User: The target is an SseB protein N-terminal domain-containing protein from Pseudomonadota.

Target sequence: MDEDQAKIIHALFSQPENIYSLLWWGDPEDNKINARSFIINGHDSIPIFAHESEAKSQIAGSGFEKDLVSVKPALLAAILQGMDYAILNPGGSRPIQFKTCAVAQYAENN

Starting antibody Fv, with each chain numbered sequentially: VH: EVKLQESGGGLVQPGGSLKLSCATSGFTFSKYNMYWVRQTPEKRLEWVAYITSLFGSIYYPDTVKGRFTISRDNAKNTLYLQMSRLKSEDTAMYYCARGIGSPEMDYWGQGTTVTVSS VL: DIVLTQSPSSLSASLGDTITITCHASQNVEKYLSWYQQKPGNIPKLLIYKASNLHTGVPSRFSGSGSGTGFTLTISSLQPEDIATYYCQQFYKNTITFGGGTKLEIK

In silico complex, binder last:
Amino acid sequence: MDEDQAKIIHALFSQPENIYSLLWWGDPEDNKINARSFIINGHDSIPIFAHESEAKSQIAGSGFEKDLVSVKPALLAAILQGMDYAILNPGGSRPIQFKTCAVAQYAENN
Amino acid sequence: EVKLQESGGGLVQPGGSLKLSCATSGFTFSKYNMYWVRQTPEKRLEWVAYITSLFGSIYYPDTVKGRFTISRDNAKNTLYLQMSRLKSEDTAMYYCARGIGSPEMDYWGQGTTVTVSS
Amino acid sequence: DIVLTQSPSSLSASLGDTITITCHASQNVEKYLSWYQQKPGNIPKLLIYKASNLHTGVPSRFSGSGSGTGFTLTISSLQPEDIATYYCQQFYKNTITFGGGTKLEIK
């Protein structure tokens, strides 16, 4: 894991009351961890949106509008432990794809 | 007046290649996931490729992975399927279809026949 | 791979009957199961999506139920135009599979 990924992980997880948006399989009220993933840049990745308004703009007209859920960093960390890749703001000006193993390393050091 | 029309099918020998096209009209093509589904002579339906509207992600079953390539041209409202290294078991009617979000394939084309004969 | 097993493979019924067709998924697919009708010589048409939602224009005598691994299509008050093959289809975790089909004939 490189140093740039560590900085991004810190930014994502340093504020425990932040809200992130994800896409979900099934009913969001089901209590199952069931994030949707997409092949992006050759890797099956969970899309993460830093802002709900940006998420809504990106998915408008796609049919995924009812699959959007909000999560705090603690739940996000649990979701990501089951997956190899995530991508922050995939339709934004600076999308950042990273290996999720970095999240476990951040939690150990902080 | 949603319309999907496949073309490019034909008779080809094993190991050959074909490129299928699906011309569409009557909807905003870029909003929809697009699918290729084939129906074998035994009437079984088999998914062969799809491409999502969100992020342009592409998926194949193992049976065609590495041999078939799906693509879309949103400016031309056209879906493509490039088929290579064709086998006799690829003989089928090939349909294009559209769907949104959760994939109900709500409109299908009339199909184009591919026959792979040794 | 998620395998869908339809039962029965063929069925003969009288006009006005109510019939059921089942689809069993080898894995939990939540409610991501659709039903299609293919009349002889025609292309497939969507009937039911997300297990129980009628597609636009489908008569209310068609209904779907189920979740997880077990799903049912019910056709009440059978009409002559219901002669077709019916397919279930799942789309869960980015894979798509179809059932083997159920051929419905009217006596």

Model: All structures and outcomes here come from computer predictions, and none is measured in an assay.

User: What does the first trial, heavy-chain Thr52→Leu + Ser102→Gly, do?

Model: It is predicted to bind more tightly and becomes the reference. Neither original residue holds a steady contact. Leu52, in CDR-H2, now rests against target Phe38, while Gly102, in CDR-H3, grazes target Ser62 and Gly63. The added hydrophobic contact plausibly helps, though the trial cannot separate the edits.

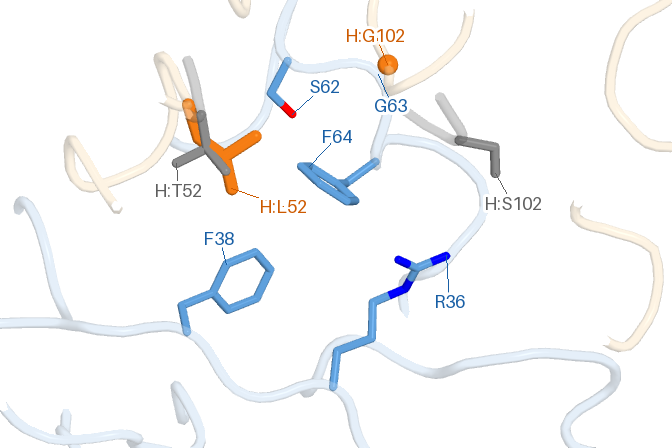
Heavy-chain Thr52→Leu + Ser102→Gly near target Phe38, Ser62 and Gly63, with old side chains gray, new ones orange and target residues blue. Here and below, any dashes link polar atoms that lie close in one sampled model; the description keeps to bonds found in a majority of the models.

User: What about heavy-chain Leu54→Asn + Tyr59→Met + light-chain Tyr92→Trp?

Model: This is expected to be a much weaker binder, and the pose shifts. Heavy-chain Asn54 gives up leucine's contacts with target Phe38 and Phe64 while gaining backbone hydrogen bonds. Heavy-chain Met59 loses the hydrogen bond to target Ile39's backbone, and light-chain Trp92 loses the one to target Asn34. Any of these losses could contribute.

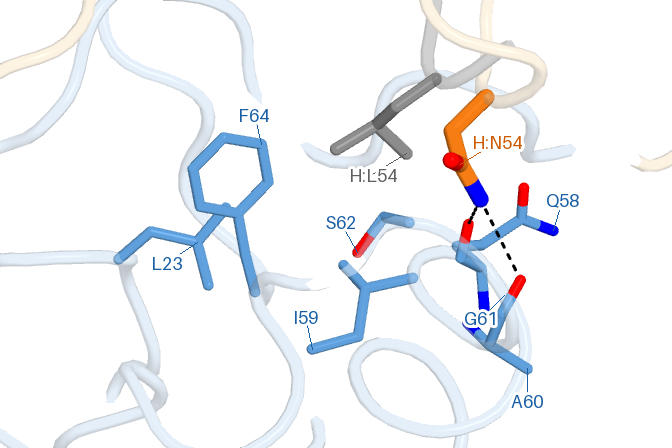
Heavy-chain Leu54→Asn with target Gln58, Ile59, Ser62 and Phe64.

User: And light-chain Tyr32→Arg?

Model: The model predicts far worse binding. This CDR-L1 tyrosine lies against target Trp25 and Gly26 and hydrogen-bonds to Gly26's backbone and Arg36. Arginine forms a salt bridge with target Asp67, but sacrifices those contacts and brings positive charge near Arg36, apparently a poor exchange.

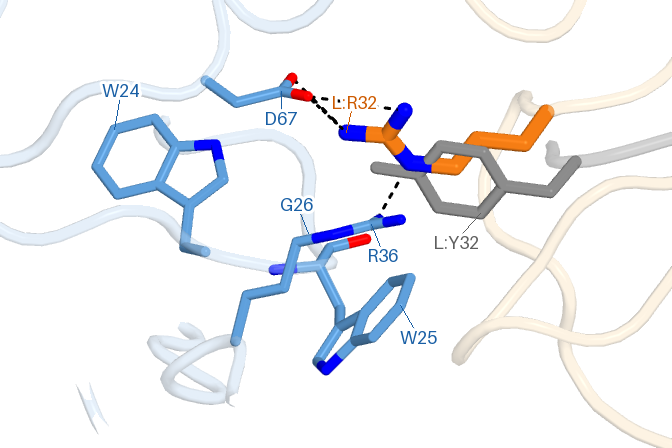
Light-chain Tyr32→Arg with target Trp25, Gly26, Arg36 and Asp67.

User: How does heavy-chain Leu54→Trp + Phe55→Ile + light-chain Lys93→Tyr fare?

Model: It is far less likely to bind, by the model, which cannot place it reliably. In the reference, heavy-chain Leu54 and Phe55 cover a hydrophobic target patch including Phe38, Ile40, Pro47 and Phe64, while light-chain Lys93 contacts target Trp25 and Asn34. Greasy replacements may still need the right shape, but the responsible edit is unclear.

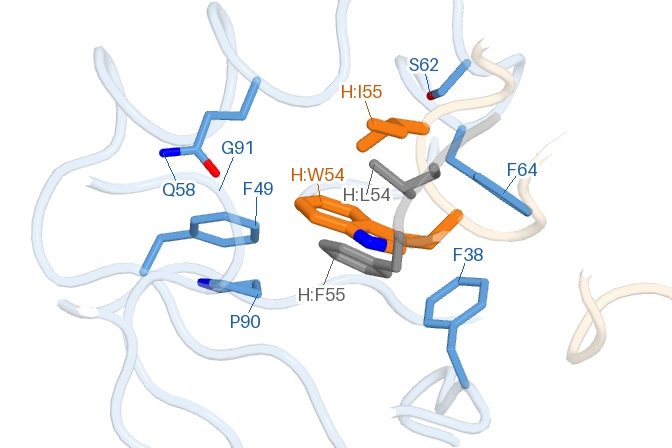
Heavy-chain Leu54→Trp + Phe55→Ile near target Phe38, Phe64 and Pro90.

User: What happens with heavy-chain Phe55→Asn + light-chain Tyr32→Trp?

Model: The pair is expected to hurt badly, and no dependable binding arrangement emerges. Asparagine removes the ring that meets target Phe38, Ile40, Pro47 and Pro90. Tryptophan stays aromatic but is bulkier and lacks tyrosine's hydroxyl. Either could be responsible.

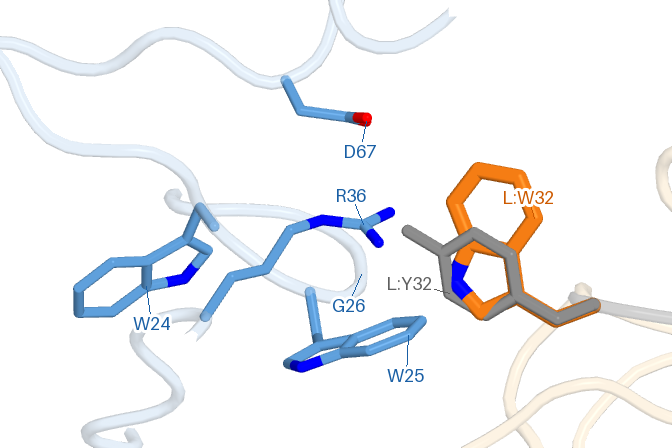
Light-chain Tyr32→Trp, overlaid on the reference pose, with target Trp25, Gly26 and Arg36.

User: And light-chain Tyr92→Phe alone?

Model: It is predicted to bind much more weakly. The CDR-L3 ring still touches target Trp25, but its hydrogen bond to target Asn34 disappears, as does the one from neighbouring light-chain Lys93. Since only a hydroxyl is removed, that group probably anchors this small polar network.

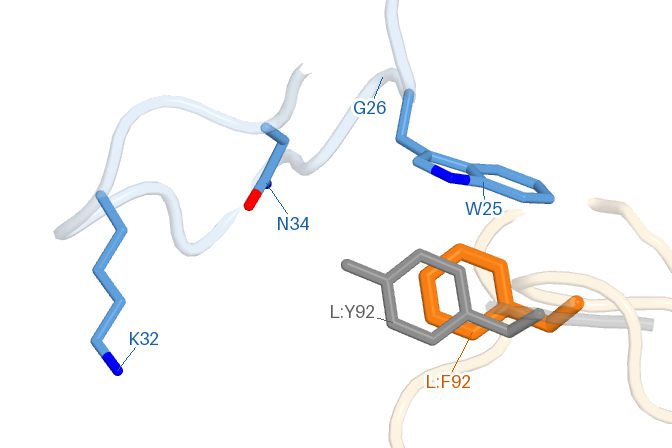
Light-chain Tyr92→Phe with target Trp25 and Asn34.

User: What of light-chain Tyr92→Asp + Lys93→His?

Model: Binding becomes far less likely, by the model, and the pose is uncertain. Both original residues lean on target Trp25 and hydrogen-bond to Asn34. The replacements are polar too, but may be too short to do both jobs.

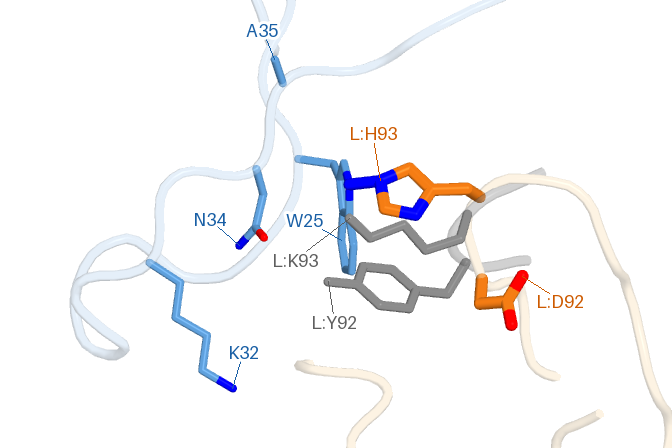
Light-chain Tyr92→Asp + Lys93→His near target Trp25, Lys32 and Asn34.

User: What does heavy-chain Gly102→Glu do?

Model: It is expected to help, and this design is the new reference. Where glycine only brushes the target, glutamate reaches target Arg36 and forms a salt bridge. That attraction seems to outweigh the nearby negative charge of target Asp67.

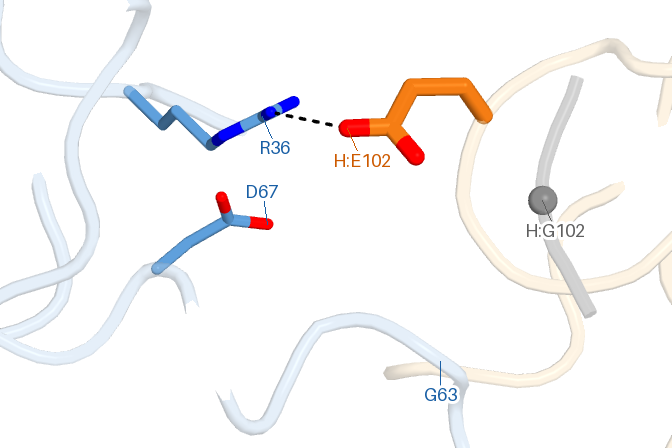
Heavy-chain Gly102→Glu, with the earlier binder overlaid on the new pose, near target Arg36 and Asp67.

User: Next, heavy-chain Leu52→Met + Tyr59→His + light-chain Phe91→Met?

Model: Predicted binding is about the same, so the reference stays. Heavy-chain Met52 keeps target Phe38 and adds Phe64. Heavy-chain His59 still touches target Ile39 but loses the backbone hydrogen bond. Light-chain position 91 only skims target Trp25 either way. The changes may each be minor, or may cancel.

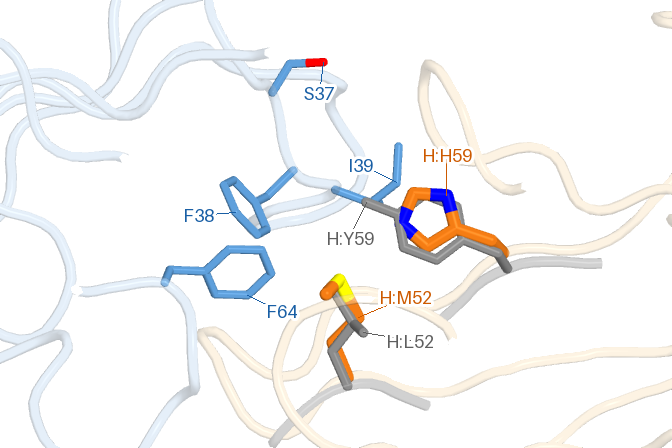
Heavy-chain Leu52→Met + Tyr59→His with target Phe38, Ile39 and Phe64.

User: How about heavy-chain Phe55→Ile + Ile58→Asn?

Model: This is predicted to bind far worse, in a different pose. Ile55 keeps target Pro90 and meets Gln58 and Gly91, but leaves Phe38, Ile40 and Pro47. Asn58 loses only a faint contact with target Ile39. The missing aromatic ring is the likelier cause, although it is never changed alone.

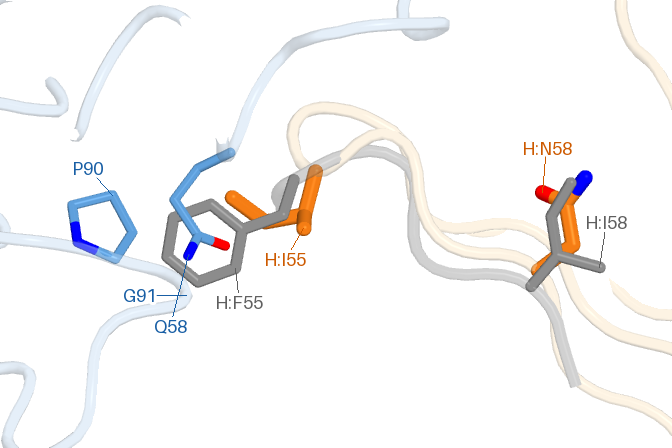
Heavy-chain Phe55→Ile + Ile58→Asn, with the earlier binder overlaid on the new pose, near target Gln58, Pro90 and Gly91.

User: And heavy-chain Asn33→Asp + Gly56→Asn + Pro103→Glu?

Model: The result is expected to be a stronger binder, and all three edits carry forward into the reference. Positions 33 and 56 have no lasting target contact before or after. Unlike proline, Glu103 lies against target Trp25 and forms a salt bridge with Arg36, despite nearby Asp67. That suggests a source for the gain without isolating it.

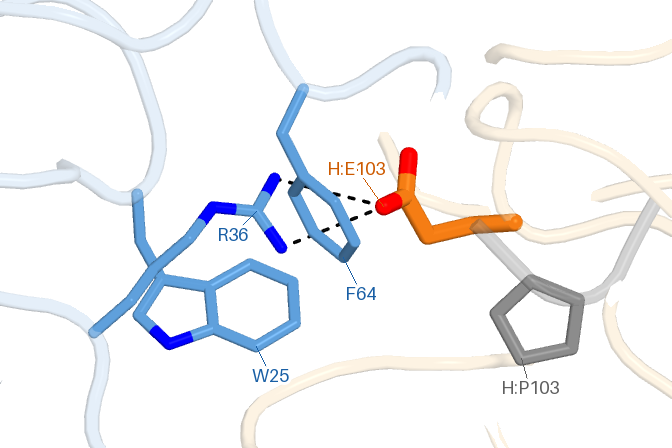
Heavy-chain Pro103→Glu with target Trp25, Arg36 and Phe64.

User: What comes of heavy-chain Ser57→His + Glu103→Arg?

Model: The model makes this far less likely to bind and finds no trustworthy placement. Ser57 hydrogen-bonds to target Ile39's backbone, where histidine might be crowded. Arg103 reverses the charge that pairs with target Arg36, so repulsion is another plausible cause.

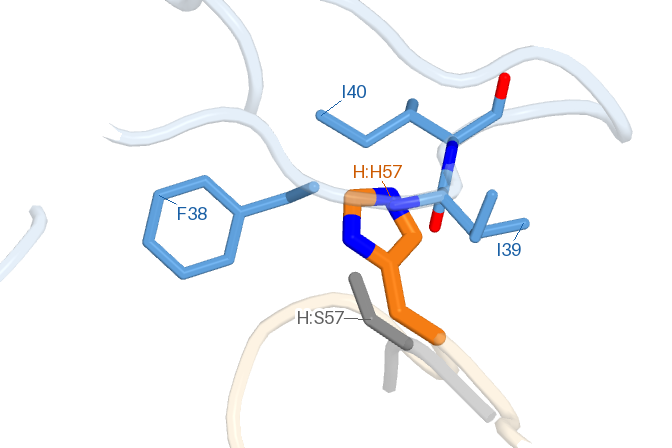
Heavy-chain Ser57→His, overlaid on the reference pose, with target Phe38, Ile39 and Ile40.

User: And light-chain Lys93→Arg?

Model: Predicted binding is essentially unchanged, and lysine stays. Arginine preserves both the contact with target Trp25 and the hydrogen bond to Asn34, so either long, basic side chain appears suitable.

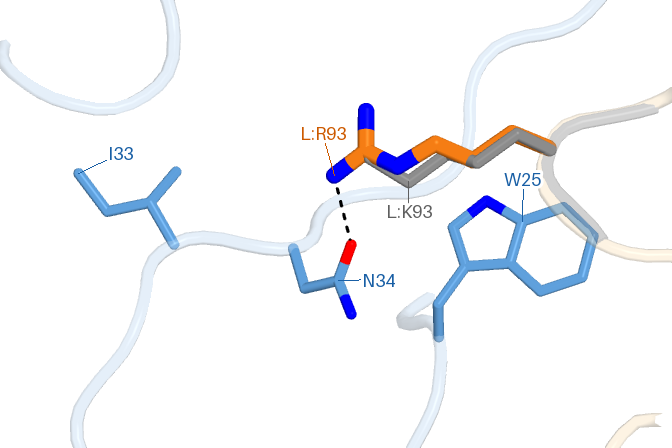
Light-chain Lys93→Arg with target Trp25 and Asn34.

User: What about heavy-chain Gly101→Ser + Glu103→Gly + light-chain Lys93→Gly?

Model: It is predicted to bind much more weakly and adopts another pose. Heavy-chain position 101 trades a backbone hydrogen bond with target Lys66 for contact with target Asn41. The new glycines lose their predecessors' contacts with target Trp25, Arg36 and Asn34, probably leaving too little to hold the original arrangement.

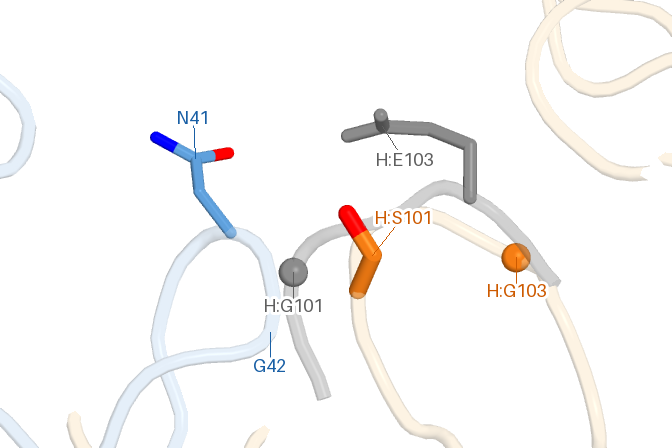
Heavy-chain Gly101→Ser + Glu103→Gly, with the earlier binder overlaid on the new pose, near target Asn41 and Gly42.

User: How does heavy-chain Leu52→Phe fare?

Model: It is expected to hurt, so leucine stays. Phenylalanine keeps target Phe38 and adds Phe64, as methionine does, while light-chain Glu30 loses a hydrogen bond to target Asn34. The local contacts do not explain the decline, though a rigid ring may fit less comfortably.

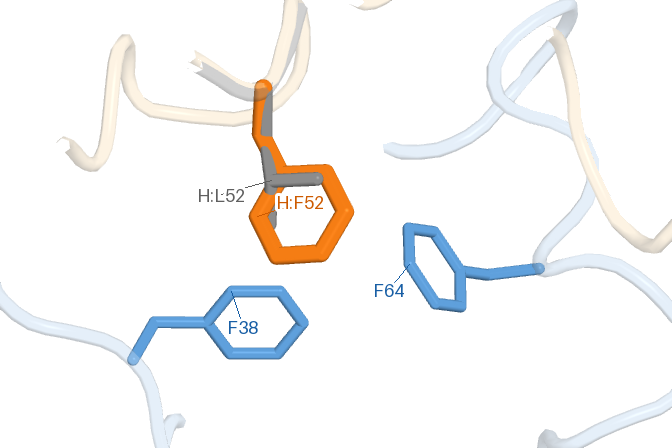
Heavy-chain Leu52→Phe with target Phe38 and Phe64.

User: And heavy-chain Glu102→Pro?

Model: It is predicted to bind about equally well, and the reference stands. With heavy-chain Glu103 now pairing with target Arg36, Glu102 only grazes target Lys66. Proline has no persistent contact, but there seems to be little left to lose.

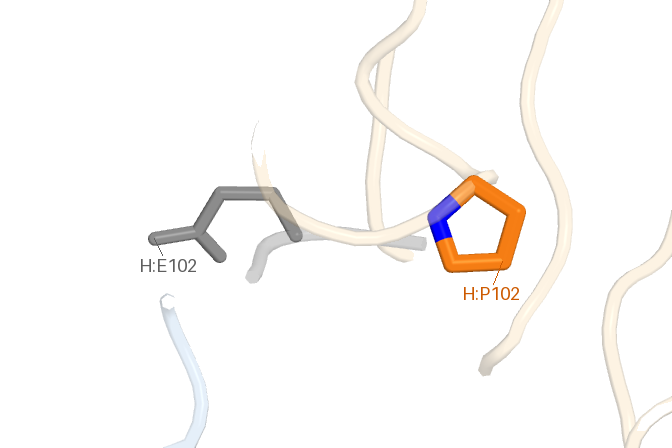
Heavy-chain Glu102→Pro, with the earlier binder overlaid on the new pose and no target residue close enough to draw.

User: Which design is best overall?

Model: The reference carrying heavy-chain Asn33→Asp + Thr52→Leu + Gly56→Asn + Ser102→Glu + Pro103→Glu, with the light chain unchanged. It is predicted to bind far better than the start, with a confidently modelled interface.

Final sequence: VH: EVKLQESGGGLVQPGGSLKLSCATSGFTFSKYDMYWVRQTPEKRLEWVAYILSLFNSIYYPDTVKGRFTISRDNAKNTLYLQMSRLKSEDTAMYYCARGIGEEEMDYWGQGTTVTVSS VL: DIVLTQSPSSLSASLGDTITITCHASQNVEKYLSWYQQKPGNIPKLLIYKASNLHTGVPSRFSGSGSGTGFTLTISSLQPEDIATYYCQQFYKNTITFGGGTKLEIK

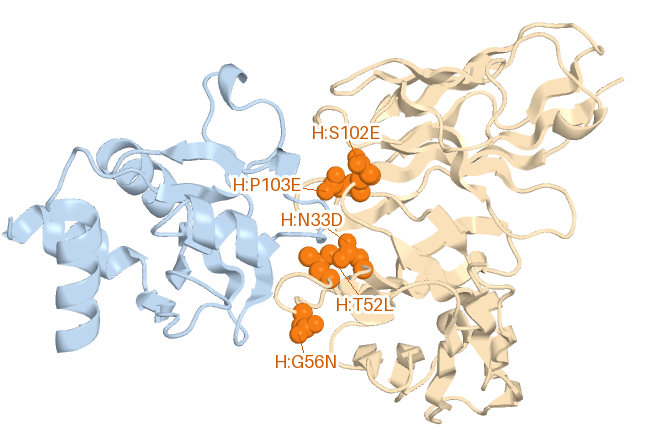
The final complex, with the target pale blue, the binder pale orange and side chains differing from the start as orange spheres.

User: What does this target want from a binder?

Model: The predictions favor hydrophobic cover around target Phe38, supplied by heavy-chain Leu52, Leu54 and aromatic Phe55. Beside them, heavy-chain Ser57 and Tyr59 hydrogen-bond to target Ile39's backbone, though histidine at 59 is tolerated in one combination. They also favor a CDR-H3 glutamate facing target Arg36. Once heavy-chain Glu103 provides it, the one at 102 appears dispensable.

Around target Trp25, they favor light-chain tyrosines at 32 and 92, which combine a ring with hydrogen bonds to target Gly26 and Asn34 respectively, and lysine or arginine at light-chain 93.

They argue against positive charge facing target Arg36, removing light-chain Tyr92's hydroxyl, and phenylalanine at heavy-chain 52. Replacing heavy-chain Leu54 or Phe55, or shortening light-chain Lys93, also looks unfavorable, though that evidence comes only from combined edits.